# Nanobody variants against a Fis family transcriptional regulator

The target was a Fis family transcriptional regulator: MPPNKRNQSQVEQRLIKALTKACETAKKHIEGFVWLTHAADYETFPAGFKVVWVFDTQDNKDFALADGAAGYMVDLTEKALKNADVKVRNVATYVYYDSEEECQRTDSGNWPQRMARKGANRKK

The starting nanobody, numbered sequentially along its chain: QLQLVESGGGLVQAGGSLRLSCTASGSTFMMGWFRQGPGKEREFVAYIRVSDGKTYYADSVKGRFTISRDNAKNTLYLQMNSLKSEDTAVYYCAAWPIPVRFDLVWGKGTRVTVSS

The two are predicted to dock like this:
Amino acid sequence: MPPNKRNQSQVEQRLIKALTKACETAKKHIEGFVWLTHAADYETFPAGFKVVWVFDTQDNKDFALADGAAGYMVDLTEKALKNADVKVRNVATYVYYDSEEECQRTDSGNWPQRMARKGANRKK
Amino acid sequence: QLQLVESGGGLVQAGGSLRLSCTASGSTFMMGWFRQGPGKEREFVAYIRVSDGKTYYADSVKGRFTISRDNAKNTLYLQMNSLKSEDTAVYYCAAWPIPVRFDLVWGKGTRVTVSS
Repeated sequence: MPPNKRNQSQVEQRLIKALTKACETAKKHIEGFVWLTHAADYETFPAGFKVVWVFDTQDNKDFALADGAAGYMVDLTEKALKNADVKVRNVATYVYYDSEEECQRTDSGNWPQRMARKGANRKK
Repeated sequence: QLQLVESGGGLVQAGGSLRLSCTASGSTFMMGWFRQGPGKEREFVAYIRVSDGKTYYADSVKGRFTISRDNAKNTLYLQMNSLKSEDTAVYYCAAWPIPVRFDLVWGKGTRVTVSS
């Protein structure tokens, strides 16, 4: 059973606040990181859940990941989820890394289409 | 809730120009234009990030279209030059209000018809 509308709204508000803080923290420490976003469908949670960390360029994304920033971003995501009282096992499986450059090149900037593909083949 | 109102669509001959406008009722993280041609899926045209003015364009419109924004009026523009018949579409203003929630708000669209 999905949570009622009041509970969903409270969770989403807390999650927005916590992820905003995580985003601002990461901007201070990760070169080329520009924004993050999340999508959630509480009726099928966690099936549609994703958190996407977006860089300006593919090169900056690849450098950060090679330098170990994925663990840092997963830790920030996990802390934000905990602060919002969102329980998810294996947080890293819901975390994605992308760039504006790759979206432009592969999908012509169509973020709705690109977001829909993330996690589409993931088994529950 | 954020509201988007487009204007400026119309009928124009190939090689001509049009300027589309979109006024937003509130603040946004990104604003942009998408379009849907006859029998086609909605596709990206251009967007602008509000914080630093960085712009992105679909390859099919680079060099012909210019996206810009008047911050004081909270208004997005699309200057379309050298129009081609394949630019015929309903053009939608889109806004992404806050970065951390993936949730696009769409205008109702404005029709552009490019006659050959």

All structures and effects on binding were predicted by computer, not measured.

## 1. Phe29→Ile

Changing the nanobody's Phe29 to isoleucine had a strongly negative predicted effect. The phenyl ring had rested against target Trp35, and without it the nanobody could not be placed reliably. A branched aliphatic side chain was probably a poor substitute for a flat ring beside the indole. The starting design remained the incumbent.

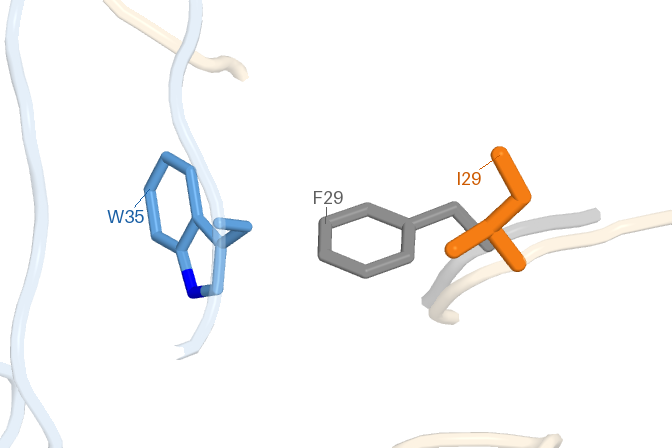
Phe29→Ile laid onto the earlier design's pose, with the old side chain in gray, the new one in orange and target Trp35 in blue. In every panel, a dashed line is a polar contact in that particular model; the text goes by what most predictions agree on, which may be fewer bonds.

## 2. Trp96→Arg

The Trp96→Arg variant ranked worse than the incumbent. Tryptophan had spanned target Trp35, Thr37 and Trp111, whereas arginine kept only Trp35. Elsewhere, binder Tyr47 gained a hydrogen bond to target Glu100 and binder Arg49 met target Val34, but binder Arg101 and Leu104 lost their respective contacts with target His38 and Pro112. A flexible, charged side chain apparently could not cover this largely aromatic patch as the indole had.

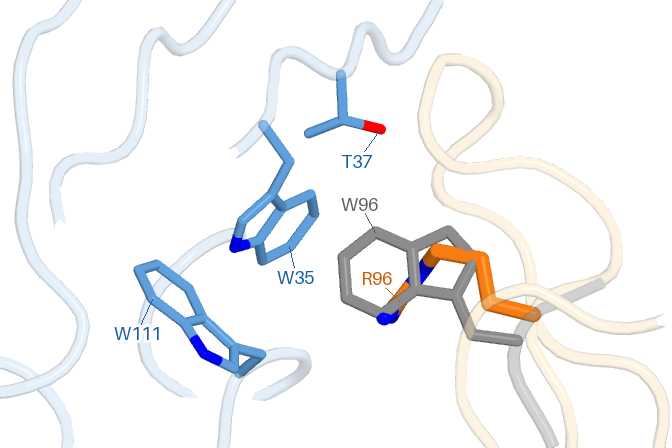
Trp96→Arg with target Trp35, Thr37 and Trp111.

## 3. Phe29→Leu

Predicted affinity decreased sharply with Phe29→Leu. The incumbent's ring had contacted target Trp35, while the variant gave no trustworthy complex. Leucine is hydrophobic and lacks isoleucine's branch next to the backbone, so the shared result suggested that hydrophobicity alone was not enough here.

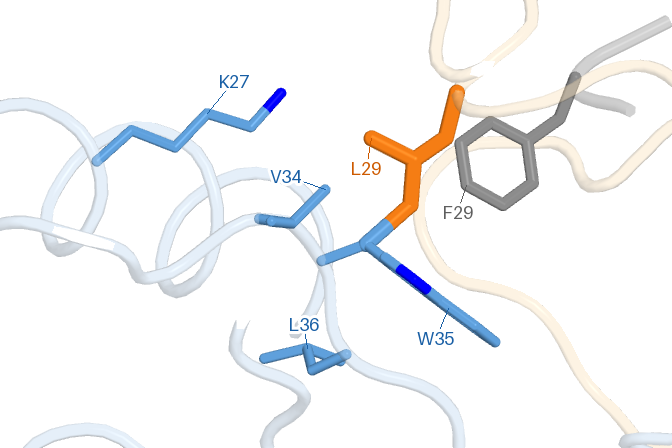
Phe29→Leu with target Lys27, Val34, Trp35 and Leu36.

## 4. Ile98→Gly

Ile98→Gly was predicted to weaken binding greatly. The isoleucine, in the nanobody's CDR3 loop, had lain against Ile16 on a target helix, and with glycine the binding mode became uncertain. Glycine removes that nonpolar surface and also frees the backbone, and either could have mattered.

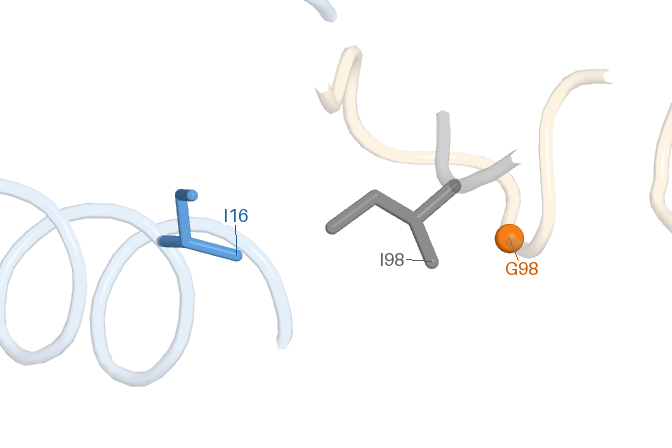
Ile98→Gly beside target Ile16.

## 5. Val100→His

With Val100→His, the design ranked far worse. Valine had nestled among target Ile16, Leu19, Thr20 and Leu36, between helix and strand, while its backbone hydrogen-bonded to target His38. No dependable arrangement emerged for the variant. The imidazole was probably too large, too polar or both for this mostly hydrophobic pocket.

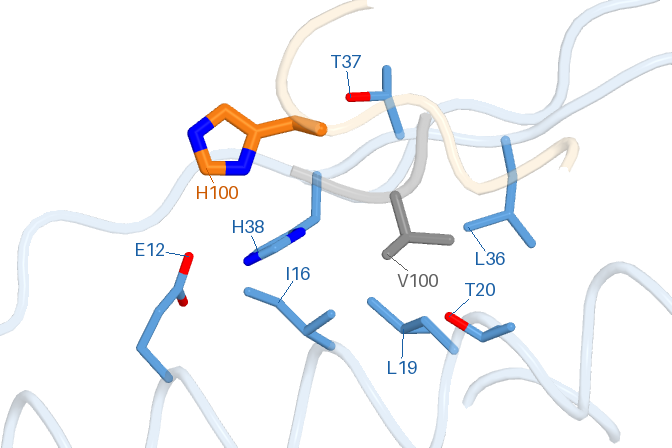
Val100→His with target Glu12, Ile16, Leu19, Thr20, Leu36, Thr37 and His38.

## 6. Ile98→Arg

Ile98→Arg was expected to reduce affinity substantially. The change put a charge where isoleucine had met target Ile16, and the complex was no longer well defined. Since a long side chain failed just as glycine had, the position seemed to need compact, nonpolar bulk.

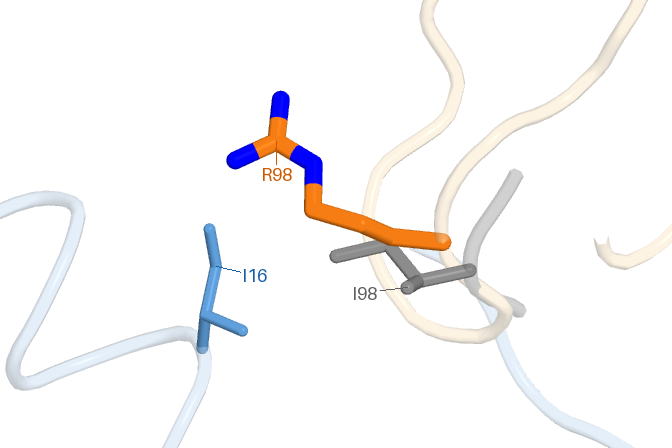
Ile98→Arg beside target Ile16.

## 7. Phe29→Tyr

The predicted effect of Phe29→Tyr was strongly negative. Tyrosine retained the ring that had contacted target Trp35, yet the nanobody found no convincing position. The added hydroxyl may have been crowded or buried without a partner, though no contacts were available to confirm this. Together with isoleucine and leucine, it pointed to a narrow preference for phenylalanine.

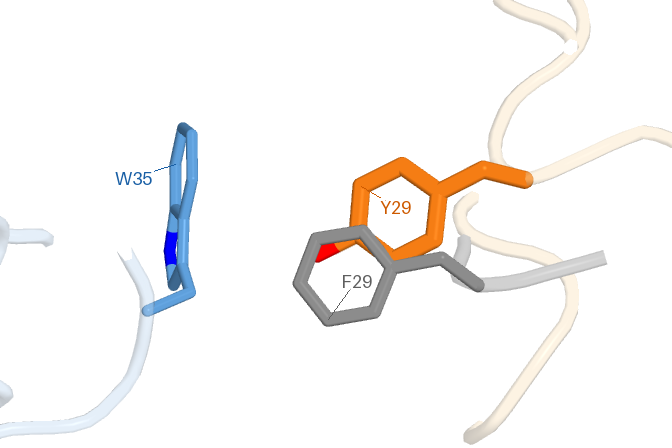
Phe29→Tyr beside target Trp35.

## 8. Phe102→Gln

Phe102→Gln ranked far below the incumbent. Phenylalanine had touched target Thr37, Trp111, Pro112 and Met115, with backbone hydrogen bonds to target Thr37 and His38. Glutamine could in principle make the same backbone bonds, but the variant's placement was unreliable. The ring's fit between the target's strand and helix therefore appeared to be an important anchor.

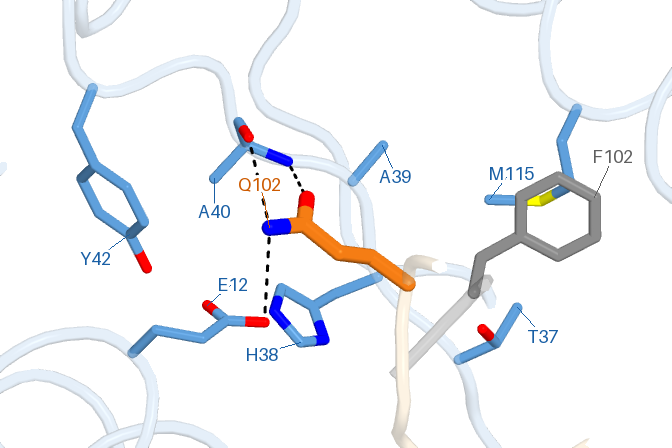
Phe102→Gln with target Glu12, Thr37, His38, Ala39, Ala40, Tyr42 and Met115.

## 9. Leu104→His

Leu104→His was predicted to strengthen binding greatly, and this variant became the incumbent. Leucine had sat against target Pro112, whereas histidine only grazed it, so the contacts did not explain the gain. A more polar residue may have suited the edge of the interface or favored a useful CDR3 conformation.

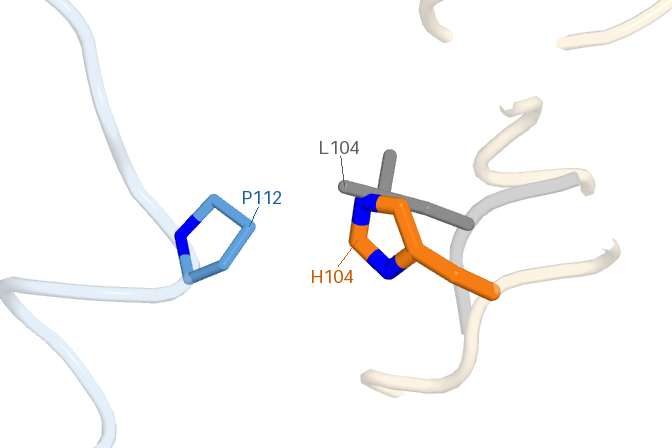
Leu104→His beside target Pro112.

## 10. Ile98→Gly

Made in the design carrying His104, Ile98→Gly caused a steep decrease in predicted affinity. Once again, removing the side chain that met target Ile16 left no credible complex. Whatever binder His104 contributed, it evidently could not make up for the missing isoleucine.

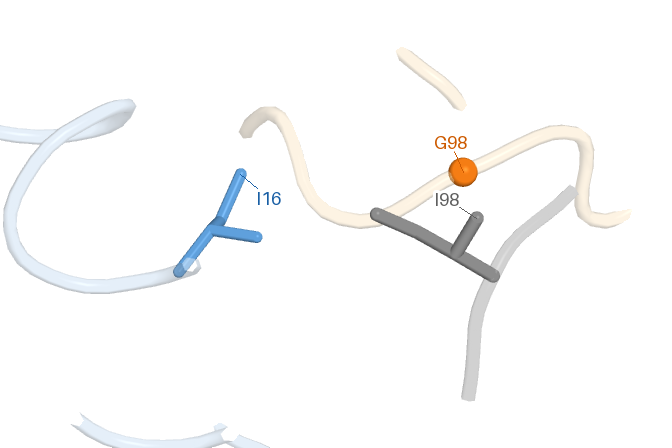
Ile98→Gly laid onto the earlier design's pose, beside target Ile16.

## 11. Thr28→Ser

Predicted affinity increased with Thr28→Ser, which joined His104 in the incumbent. Neither threonine nor serine made a persistent contact with the target, leaving no direct explanation. Removing a methyl group next to binder Phe29 might have helped that loop settle.

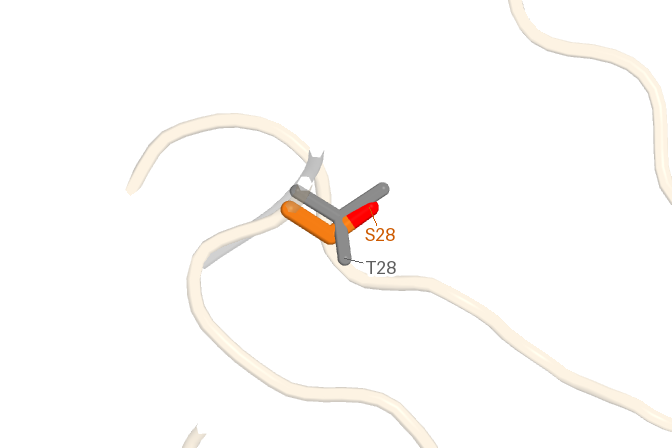
Thr28→Ser, with no target residue close enough to be drawn.

## 12. Pro99→Tyr

Pro99→Tyr ranked about level with the incumbent and was not kept. Like proline, tyrosine contacted target Trp35 and made a backbone hydrogen bond to target Thr37, and it also reached target Cys23. Neighboring binder Val100 gained a backbone hydrogen bond to target Thr37 but lost touch with target Leu36. There was room for a large ring here, and the gains and loss may have offset each other.

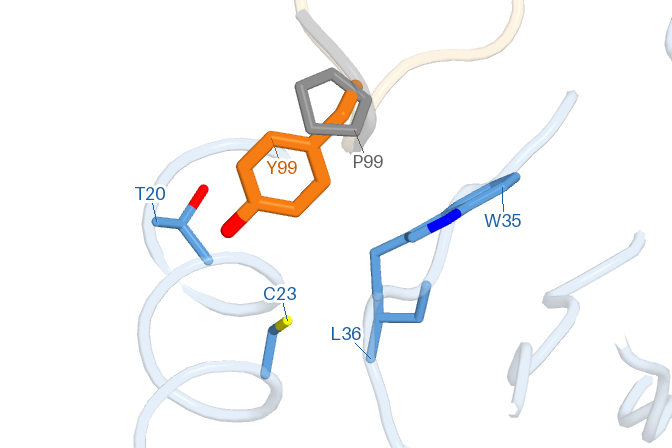
Pro99→Tyr with target Thr20, Cys23, Trp35 and Leu36.

## 13. Val100→Tyr

A large reduction in affinity was expected from Val100→Tyr. In the incumbent, valine fitted against target Ile16, Leu19 and Leu36 and hydrogen-bonded through its backbone to target His38. With tyrosine the complex could not be modelled with confidence. As with histidine, a bulky ring bearing a polar group probably exceeded what the pocket could accept.

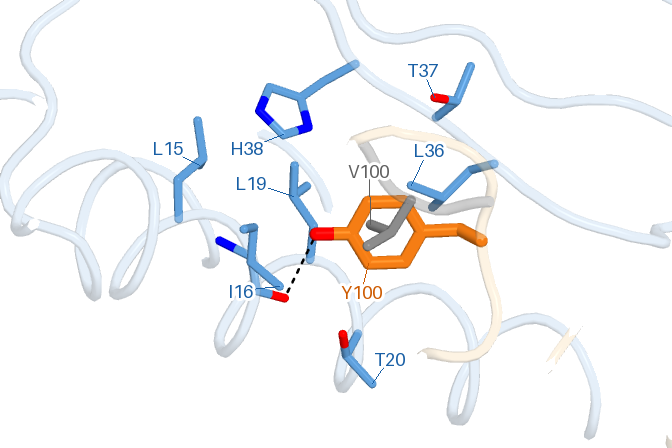
Val100→Tyr with target Leu15, Ile16, Leu19, Thr20, Leu36, Thr37 and His38.

## 14. Lys54→Tyr

The Lys54→Tyr variant ranked far worse. The lysine, in CDR2, had only brushed target Gln104, yet replacing it left the nanobody's position in doubt. So slight a contact did not account for so large an effect. The lysine's charge or its influence on the loop may have mattered more.

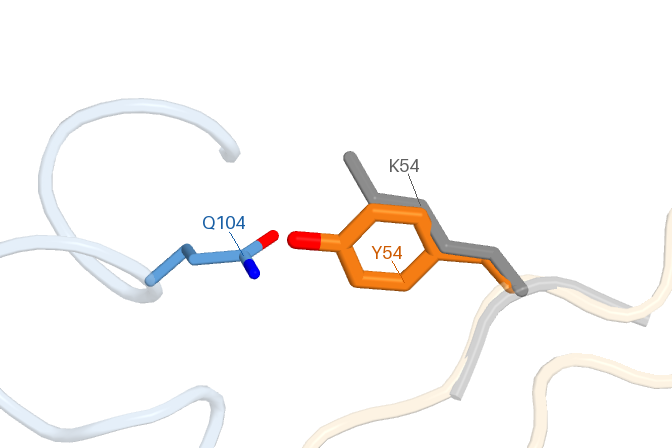
Lys54→Tyr laid onto the earlier design's pose, beside target Gln104.

## 15. Val100→Ile

Val100→Ile left predicted affinity essentially unchanged, so valine stayed. Isoleucine preserved the contacts with target Ile16, Leu19 and Leu36 and the backbone bonds to target His38. It also reached target Thr20, while binder Phe102 lost its packing against target Thr37. The pocket seemed to tolerate a slightly larger residue that was still aliphatic and β-branched.

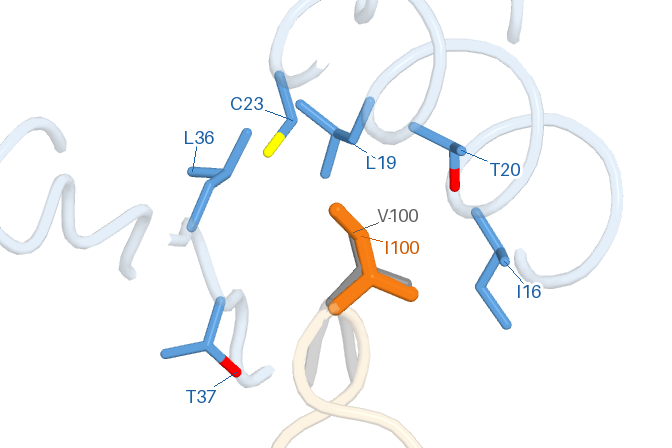
Val100→Ile with target Ile16, Leu19, Thr20, Cys23, Leu36 and Thr37.

## 16. Trp96→Met

For Trp96→Met, the predicted effect was negative. Methionine held on to target Trp35 but gave up target Thr37 and Trp111, and a new contact between binder Val100 and target Thr20 did not compensate. Arginine had lost the same partners, so the common problem was probably the absence of the broad indole, more than charge.

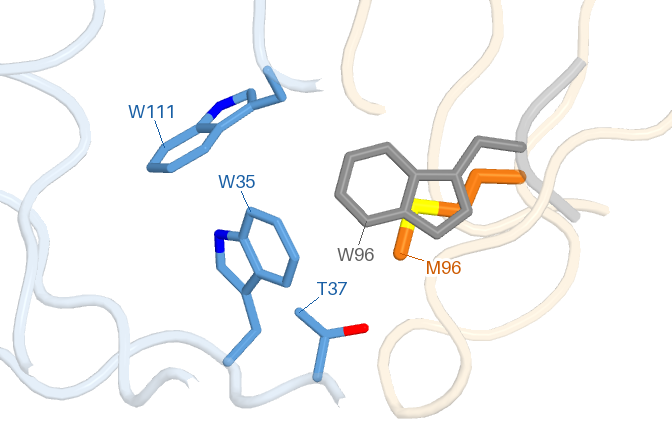
Trp96→Met with target Trp35, Thr37 and Trp111.

## 17. Tyr56→Leu

Tyr56→Leu was predicted to weaken binding severely. This tyrosine had hydrogen-bonded to target Glu100 in the starting design and lay against target Gln104 and Gly109 in the incumbent. The leucine variant yielded no reliable binding mode. Its shorter side chain perhaps could not span that surface, although the roles of ring and hydroxyl could not be separated.

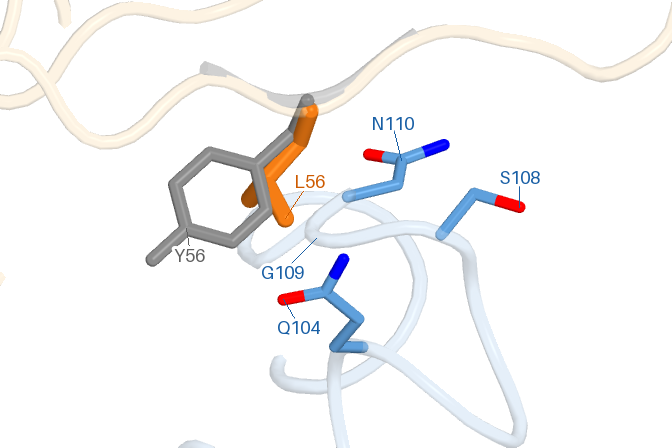
Tyr56→Leu laid onto the earlier design's pose, with target Gln104, Ser108, Gly109 and Asn110.

## 18. Lys54→Gly

Predicted affinity decreased markedly with Lys54→Gly. The nanobody could still be placed, but the faint contact with target Gln104 disappeared, and binder Val100 picked up target Thr20. These small shifts did not explain the drop. Both glycine and tyrosine removed a positive charge, which suggested an electrostatic or loop-supporting role for the lysine.

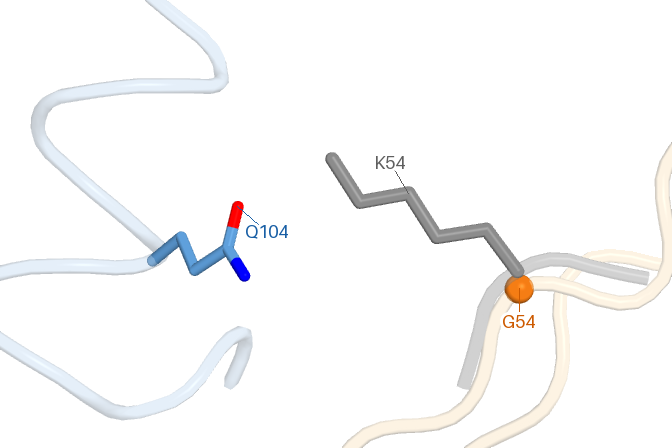
Lys54→Gly beside target Gln104.

## 19. His104→Leu

His104→Leu ranked far worse, and histidine was retained. Restoring leucine restored the closer contact with target Pro112, showing that more contact need not mean a better prediction. The preference for histidine thus held with either threonine or serine at binder position 28, though its cause remained unclear.

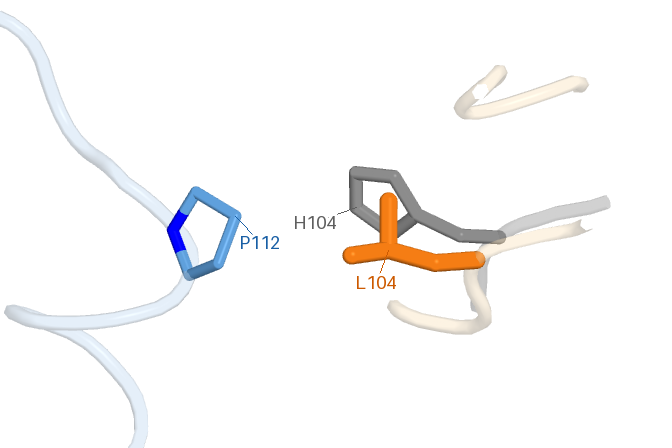
His104→Leu beside target Pro112.

## The final design and what the target wants

The best design carried Thr28→Ser + Leu104→His, ranked far better than the start and had a confidently predicted interface: QLQLVESGGGLVQAGGSLRLSCTASGSSFMMGWFRQGPGKEREFVAYIRVSDGKTYYADSVKGRFTISRDNAKNTLYLQMNSLKSEDTAVYYCAAWPIPVRFDHVWGKGTRVTVSS

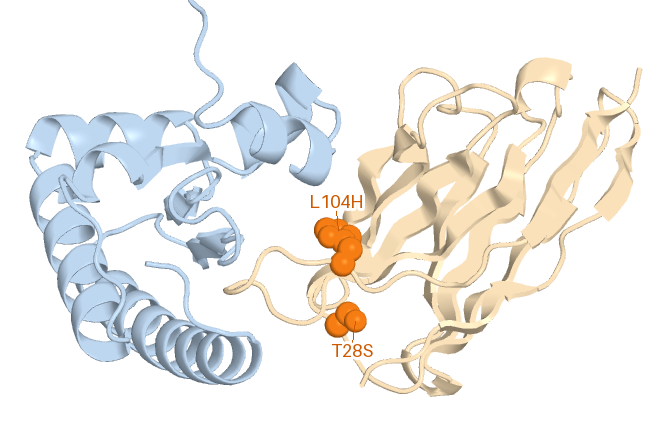
The whole final complex, with the target in pale blue, the binder in pale orange and the side chains changed by Thr28→Ser + Leu104→His as orange spheres.

The predictions favored a CDR3 that ran along the target's strand, with binder Pro99, Val100 and Phe102 making backbone hydrogen bonds to target Thr37 or His38. They called for valine or isoleucine at binder position 100, a nonpolar side chain such as isoleucine at 98, phenylalanine at 102 and the breadth of tryptophan at 96. Position 99 accepted either proline or tyrosine. Outside CDR3, they preferred phenylalanine at 29, against target Trp35, and tyrosine at 56, against target Gln104 and Gly109.

Binder Phe34, Phe44 and Tyr47 covered the target's stretch from Ser108 to Pro112, while binder Arg49 and Arg101 formed salt bridges with target Glu100 and Glu12, respectively. None of these was varied, so their importance remained untested.

The predictions also favored binder His104, Ser28 and Lys54, despite little or no contact with the target. They argued against replacing the tested aromatic anchors, even with close relatives, against glycine or arginine at 98 and bulky polar rings at 100, and against assuming that a residue at the edge of the interface was free to change.